Substitutions in a minibinder against a bacterial glyoxalase-like domain protein

The target is a bacterial glyoxalase-like domain protein.

Target sequence: MKTEASDCQLRVCLTVPDAVAALEWYANVFGGSEVMRMTYPGTEKIMHAEMKIGSSLLMICDEIADFVPRSARTLGNSPVTFMLYTADCDSLFERATASGAQVMMSPSDMFWGDRYCQVIDPFGNRWSLLTHKEDLSFEEMETRKNKFFASLEKSH

Starting minibinder: SEYRRKHFLAQLLPFIVFLGKKYQKIRNDNSEAARKEKAKLSYMVILSAKEVLKYSKTDEERNALYEALEAYFTPDEVEEYKRKARE

All structures and binding effects described here are computed predictions, not measurements.

The first step changes the binder's serine 48 to glutamate and glutamate 51 to valine, and the variant is predicted to bind far more loosely than the start. Both original residues sit on helix 2 and graze target Pro41, with Glu51 also brushing target Met38. The variant cannot be placed reliably on the target, which such light contacts do little to explain. The start remains the current lead.

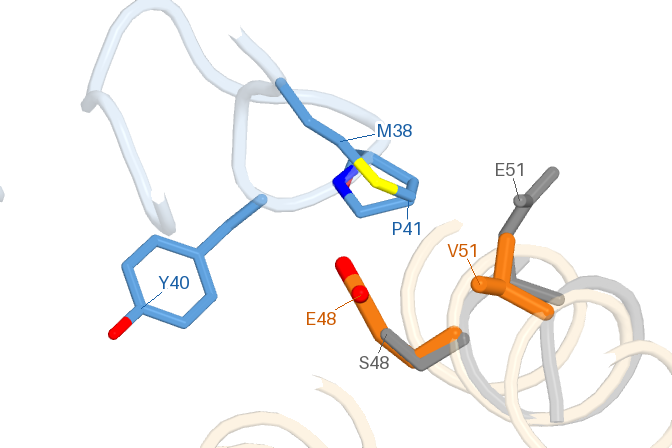
Serine 48 to glutamate and glutamate 51 to valine, with old side chains gray, new ones orange, and target Met38, Tyr40 and Pro41 blue. Only one of the repeated predictions is pictured each time, with dashes for its possible hydrogen bonds; the text follows the consensus of the predictions, so the two can differ.

With phenylalanine 8 to tyrosine and phenylalanine 15 to leucine, both on helix 1, predicted recognition of the target is much poorer. Binder Phe8 lies against target Met36, Met38, Met47 and His48, and binder Phe15 against target Tyr40 and Phe67. No dependable complex emerges. A hydroxyl may be unwelcome among methionines, or leucine may poorly replace a ring among aromatic neighbors.

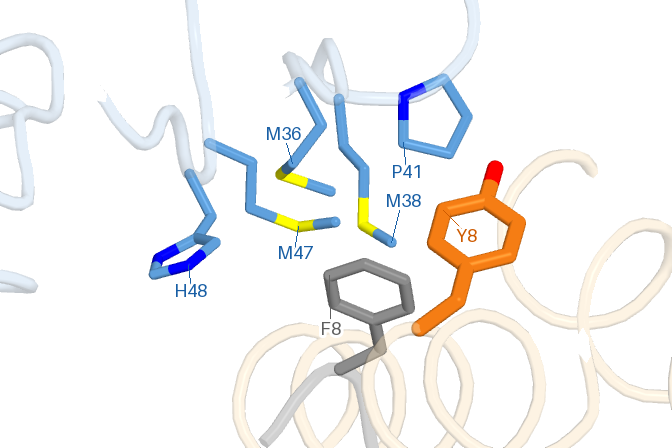
Phenylalanine 8 to tyrosine, with target Met36, Met38, Met47 and His48.

When phenylalanine 8 to isoleucine and proline 14 to asparagine are modeled, the complex is stabilized. Binder Ile8 keeps only target Met38, which binder Leu12 now also reaches, while Asn14 meets target Phe67 as the proline did. The smaller Ile8 may let helix 1 settle differently, and removing proline may regularize that helix. Their effects cannot be separated, and both enter the current lead.

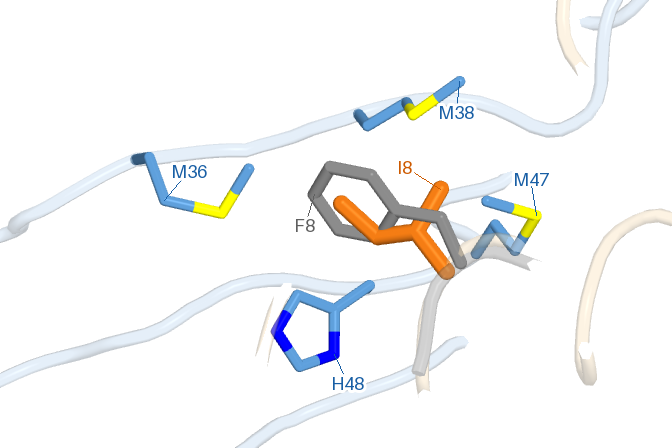
Phenylalanine 8 to isoleucine, with target Met36, Met38, Met47 and His48.

The next step, asparagine 14 to aspartate with serine 48 to asparagine, is predicted to be affinity-lowering. Binder Asp14 still meets target Phe67, and Asn48 adds a hydrogen bond to the backbone of target Pro41. Other contacts appear too, although binder Phe15 trades target Pro41 for Thr43. That shift, or a negative charge beside an aromatic ring, may outweigh the gains.

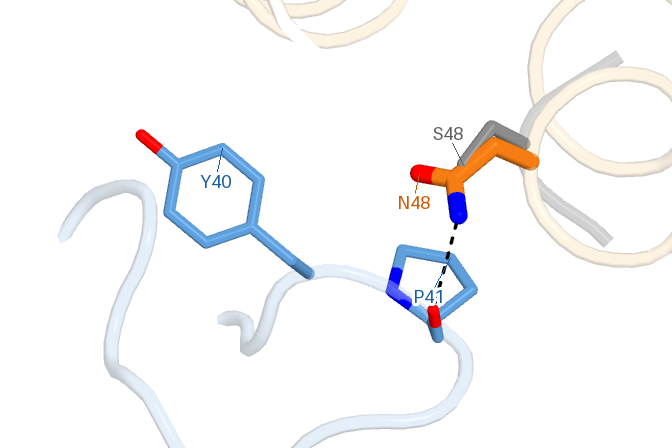
Serine 48 to asparagine, with target Tyr40 and Pro41.

Per the model, phenylalanine 18 to tyrosine with methionine 44 to glutamine leaves affinity about the same. On helix 1, Tyr18 preserves the ring's contacts with target Ile64 and Phe67. On helix 2, Met44 rests against target Gly42, whereas Gln44 only skims that loop. The hydroxyl and the lighter contact seem tolerable together, but neither substitution is kept.

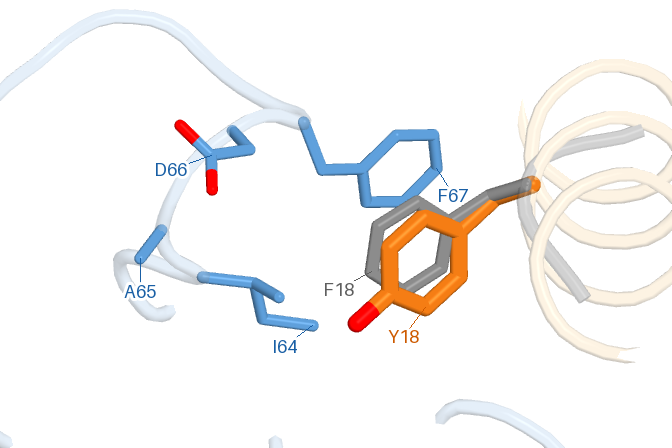
Phenylalanine 18 to tyrosine, with target Ile64, Ala65, Asp66 and Phe67.

For leucine 12 to tyrosine with serine 48 to leucine, the computed verdict is strongly detrimental. In the current lead, Leu12 on helix 1 nestles among target Met38, Pro41 and Met47, and binder Ser48 touches the same proline. The variant finds no convincing position. Both replacements are larger, so crowding around Pro41 is a plausible cause.

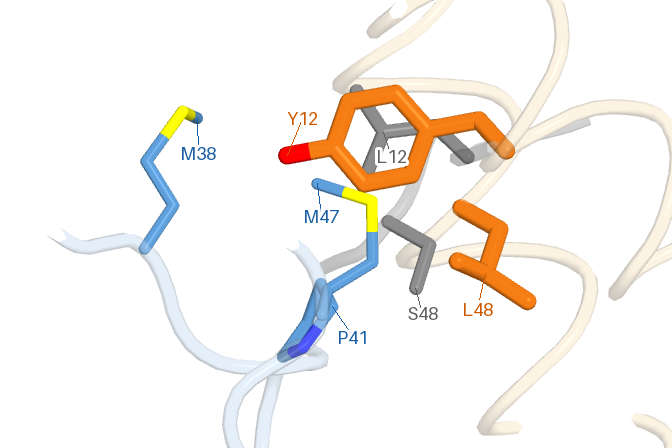
Leucine 12 to tyrosine and serine 48 to leucine, with target Met38, Pro41 and Met47.

Given glutamine 11 to tyrosine and serine 48 to leucine, the binder is expected to hold the target far more loosely. Gln11, on helix 1, lies against target Met47 and hydrogen-bonds to its backbone. A rigid ring may be unable to reproduce that bond, though there is no trustworthy complex to inspect. Leu48, shared with the previous step, could also be responsible.

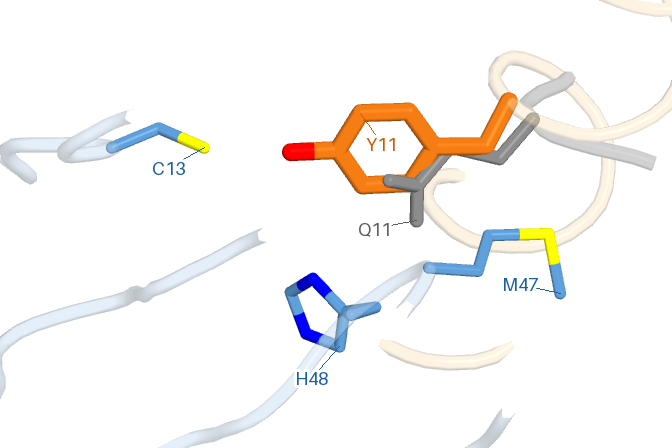
Glutamine 11 to tyrosine, with target Cys13, Met47 and His48.

In the variant with leucine 12 to glutamine and phenylalanine 15 to methionine, modeled recognition is much poorer. The original pair covers a largely nonpolar patch, with Leu12 on target Met38, Pro41 and Met47, and Phe15 on target Tyr40, Pro41 and Phe67. Adding a polar amide and removing a ring may undermine that packing, and the binder's placement becomes uncertain.

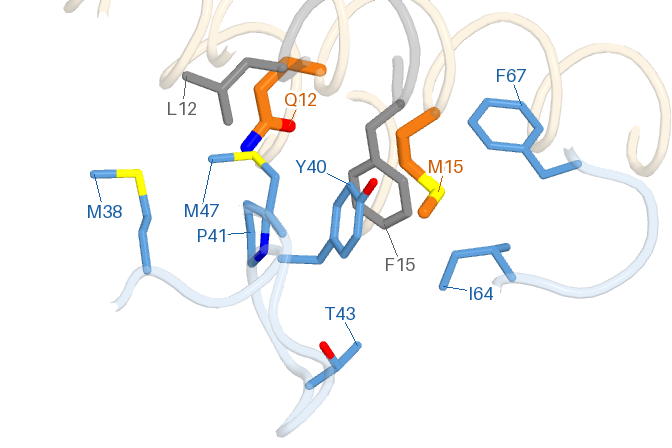
Leucine 12 to glutamine and phenylalanine 15 to methionine, with target Met38, Tyr40, Pro41, Met47 and Phe67.

Modeling leucine 12 to methionine with phenylalanine 15 to serine greatly destabilizes the complex. Again no reliable arrangement is found. Methionine stays hydrophobic, whereas serine is too small to span target Tyr40, Pro41 and Phe67. Suspicion therefore falls on the loss of binder Phe15, although this step does not isolate it.

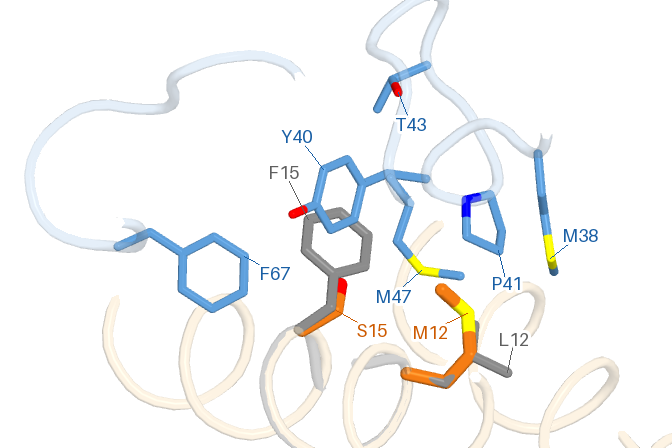
Leucine 12 to methionine and phenylalanine 15 to serine, overlaid on the earlier design's pose, with target Met38, Tyr40, Pro41, Met47 and Phe67.

Glutamine 11 to lysine with tyrosine 55 to arginine is predicted to be affinity-enhancing. Binder Lys11 retains both the packing against target Met47 and the bond to its backbone, as suits a flexible carbon chain ending in a hydrogen-bond donor. On helix 2, Arg55 leans on target Met38, which the tyrosine hardly reached. Added positive charge may also suit a site containing target Glu50 and Asp66. Both substitutions join the current lead.

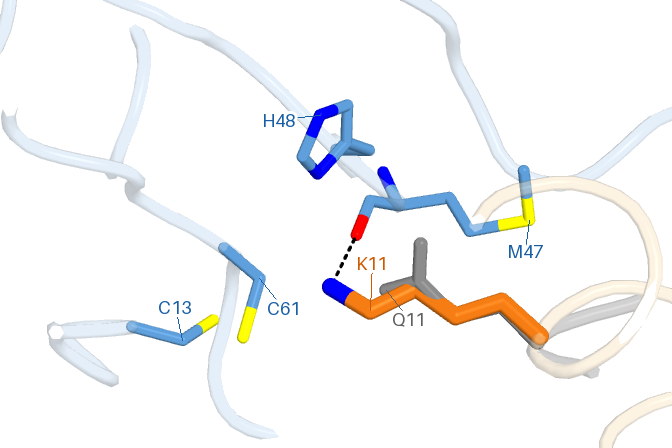
Glutamine 11 to lysine, with target Cys13, Met47, His48 and Cys61.

According to the model, isoleucine 8 to methionine with phenylalanine 18 to alanine lowers affinity. Binder Met8 adds target Met36 and Met47 to the Met38 and His48 that Ile8 touches. However, Ala18 no longer reaches target Ile64, binder Leu12 loses target Met38, and binder Phe15 loses target Phe67. Broader contact at position 8 apparently cannot offset these losses, and may contribute to them.

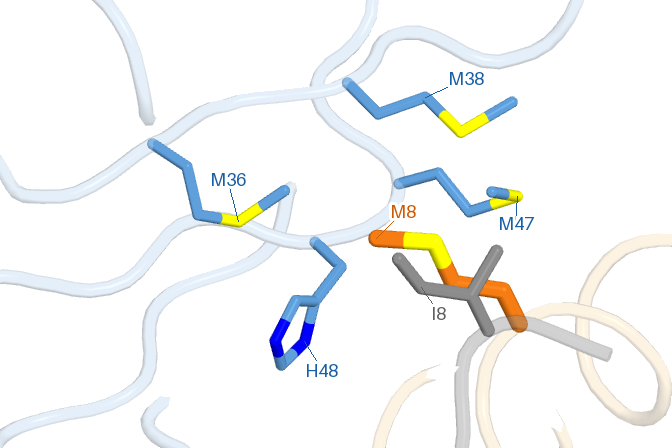
Isoleucine 8 to methionine, with target Met36, Met38, Met47 and His48.

With leucine 12 to asparagine and phenylalanine 15 to glutamine, predicted recognition is far poorer. The original side chains cover target Met38, Tyr40, Pro41, Met47 and Phe67, and the variant has no credible bound position. Amides are costly to bury without hydrogen-bond partners, so they probably suit this patch badly.

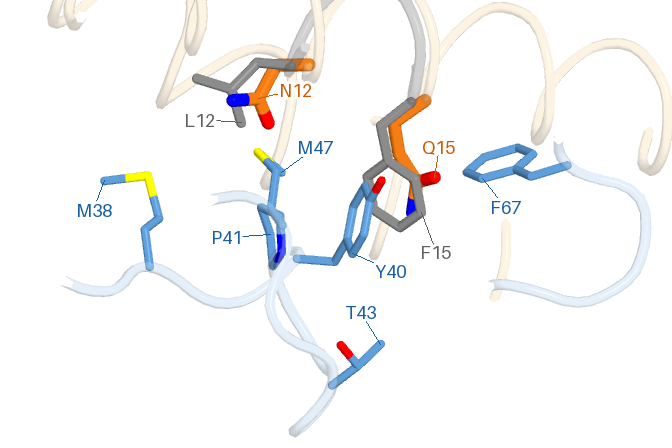
Leucine 12 to asparagine and phenylalanine 15 to glutamine, with target Met38, Tyr40, Pro41, Met47 and Phe67.

When histidine 7 to leucine and alanine 10 to serine are modeled on helix 1, the complex is stabilized. Leu7 keeps the contact with target His48 and extends to target Met59, while binder Lys11 gains a hydrogen bond to His48. Position 10 has no lasting target contact before or after. Leucine's nonpolar fit is thus the likelier explanation, though serine could help indirectly. Both are carried forward.

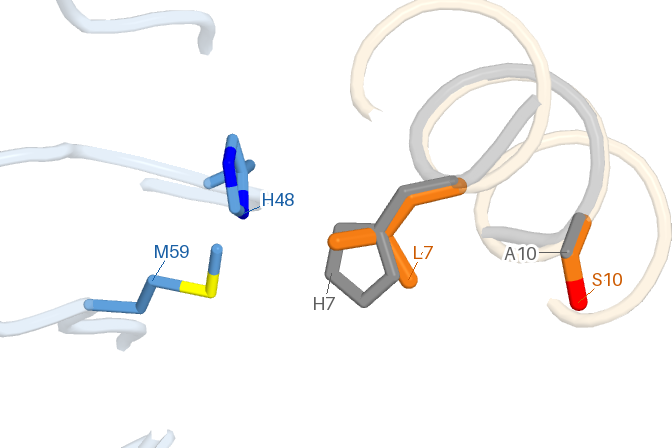
Histidine 7 to leucine and alanine 10 to serine, with target His48 and Met59.

Leucine 12 to phenylalanine with serine 48 to aspartate is computed to be affinity-lowering. Binder Phe12 keeps target Met38, Pro41 and Met47, and Asp48 meets Pro41 more fully than serine did. Elsewhere, binder Leu7 loses target His48 and binder Glu51 loses target Met38. The larger ring may displace its neighbors, or the carboxylate may sit poorly against proline.

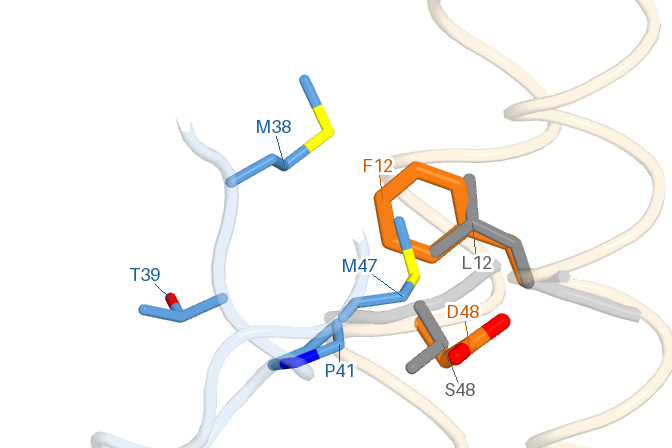
Leucine 12 to phenylalanine and serine 48 to aspartate, with target Met38, Thr39, Pro41 and Met47.

The model indicates that lysine 11 to leucine with asparagine 14 to tryptophan lowers affinity. Binder Leu11 still lies against target Met47 and His48, but its side chain cannot hydrogen-bond to either. Trp14 meets target Phe67, as asparagine did, and gains no new partner for its bulk. The lost hydrogen bonds are a likely cause, and the current lead stands.

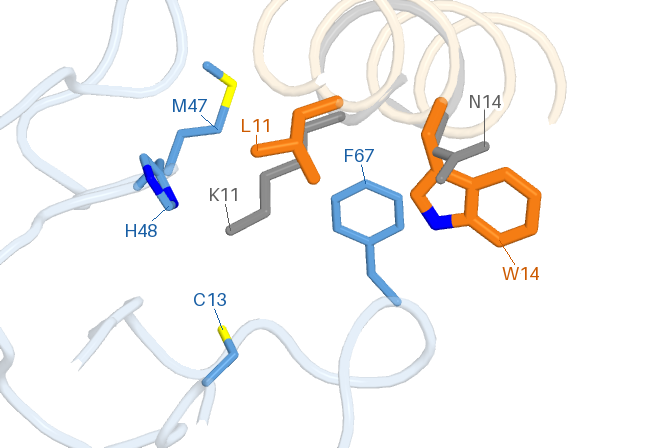
Lysine 11 to leucine and asparagine 14 to tryptophan, with target Cys13, Met47, His48 and Phe67.

The best design overall carries Leu7, Ile8, Ser10, Lys11, Asn14 and Arg55. It is predicted to be far better than the start, with a confidently modeled interface.

Final sequence: SEYRRKLILSKLLNFIVFLGKKYQKIRNDNSEAARKEKAKLSYMVILSAKEVLKRSKTDEERNALYEALEAYFTPDEVEEYKRKARE

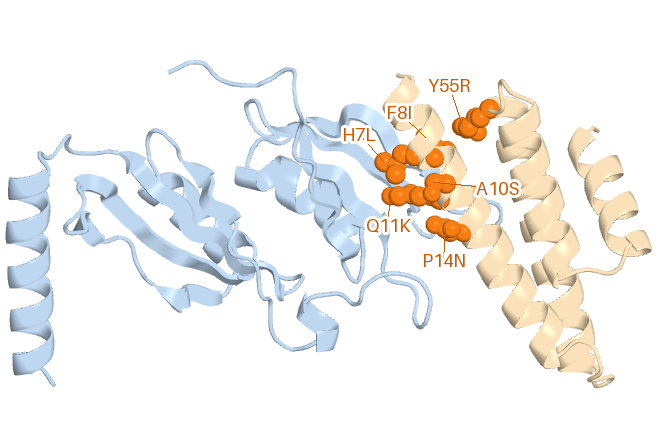
The whole final complex, with the target pale blue, the binder pale orange, and side chains that differ from the start as orange spheres.

The predictions favor a binder whose first helix covers the target's strand methionines and neighboring loop rings with well-fitted nonpolar side chains. Because substitutions come in pairs, each positional preference is an inference. Binder Leu12 and Phe15 appear central, covering target Met38, Tyr40, Pro41, Met47 and Phe67, and every variant replacing either fares worse. Around them, the predictions favor leucine at 7 against target His48 and Met59, compact isoleucine at 8 against target Met38, and an aromatic ring at 18 against target Ile64 and Phe67. At 14, neutral asparagine is favored over proline, aspartate or tryptophan.

Polar contacts complete the favored interface. Binder Arg4, never varied, forms a salt bridge with target Glu50, and position 11 suits a flexible donor such as lysine that reaches the target's Met47 backbone and His48. Helix 2 adds support, with Met44 and Leu47 on target Gly42 and Pro41 respectively, and Glu51 and Arg55 on target Met38.

The predictions argue against polar or aromatic residues at binder position 12, losing the ring at 15 or 18, giving up hydrogen bonding at 11, and enlarging Ser48. They also caution against judging a substitution by its own new contacts, since its neighbors may lose theirs.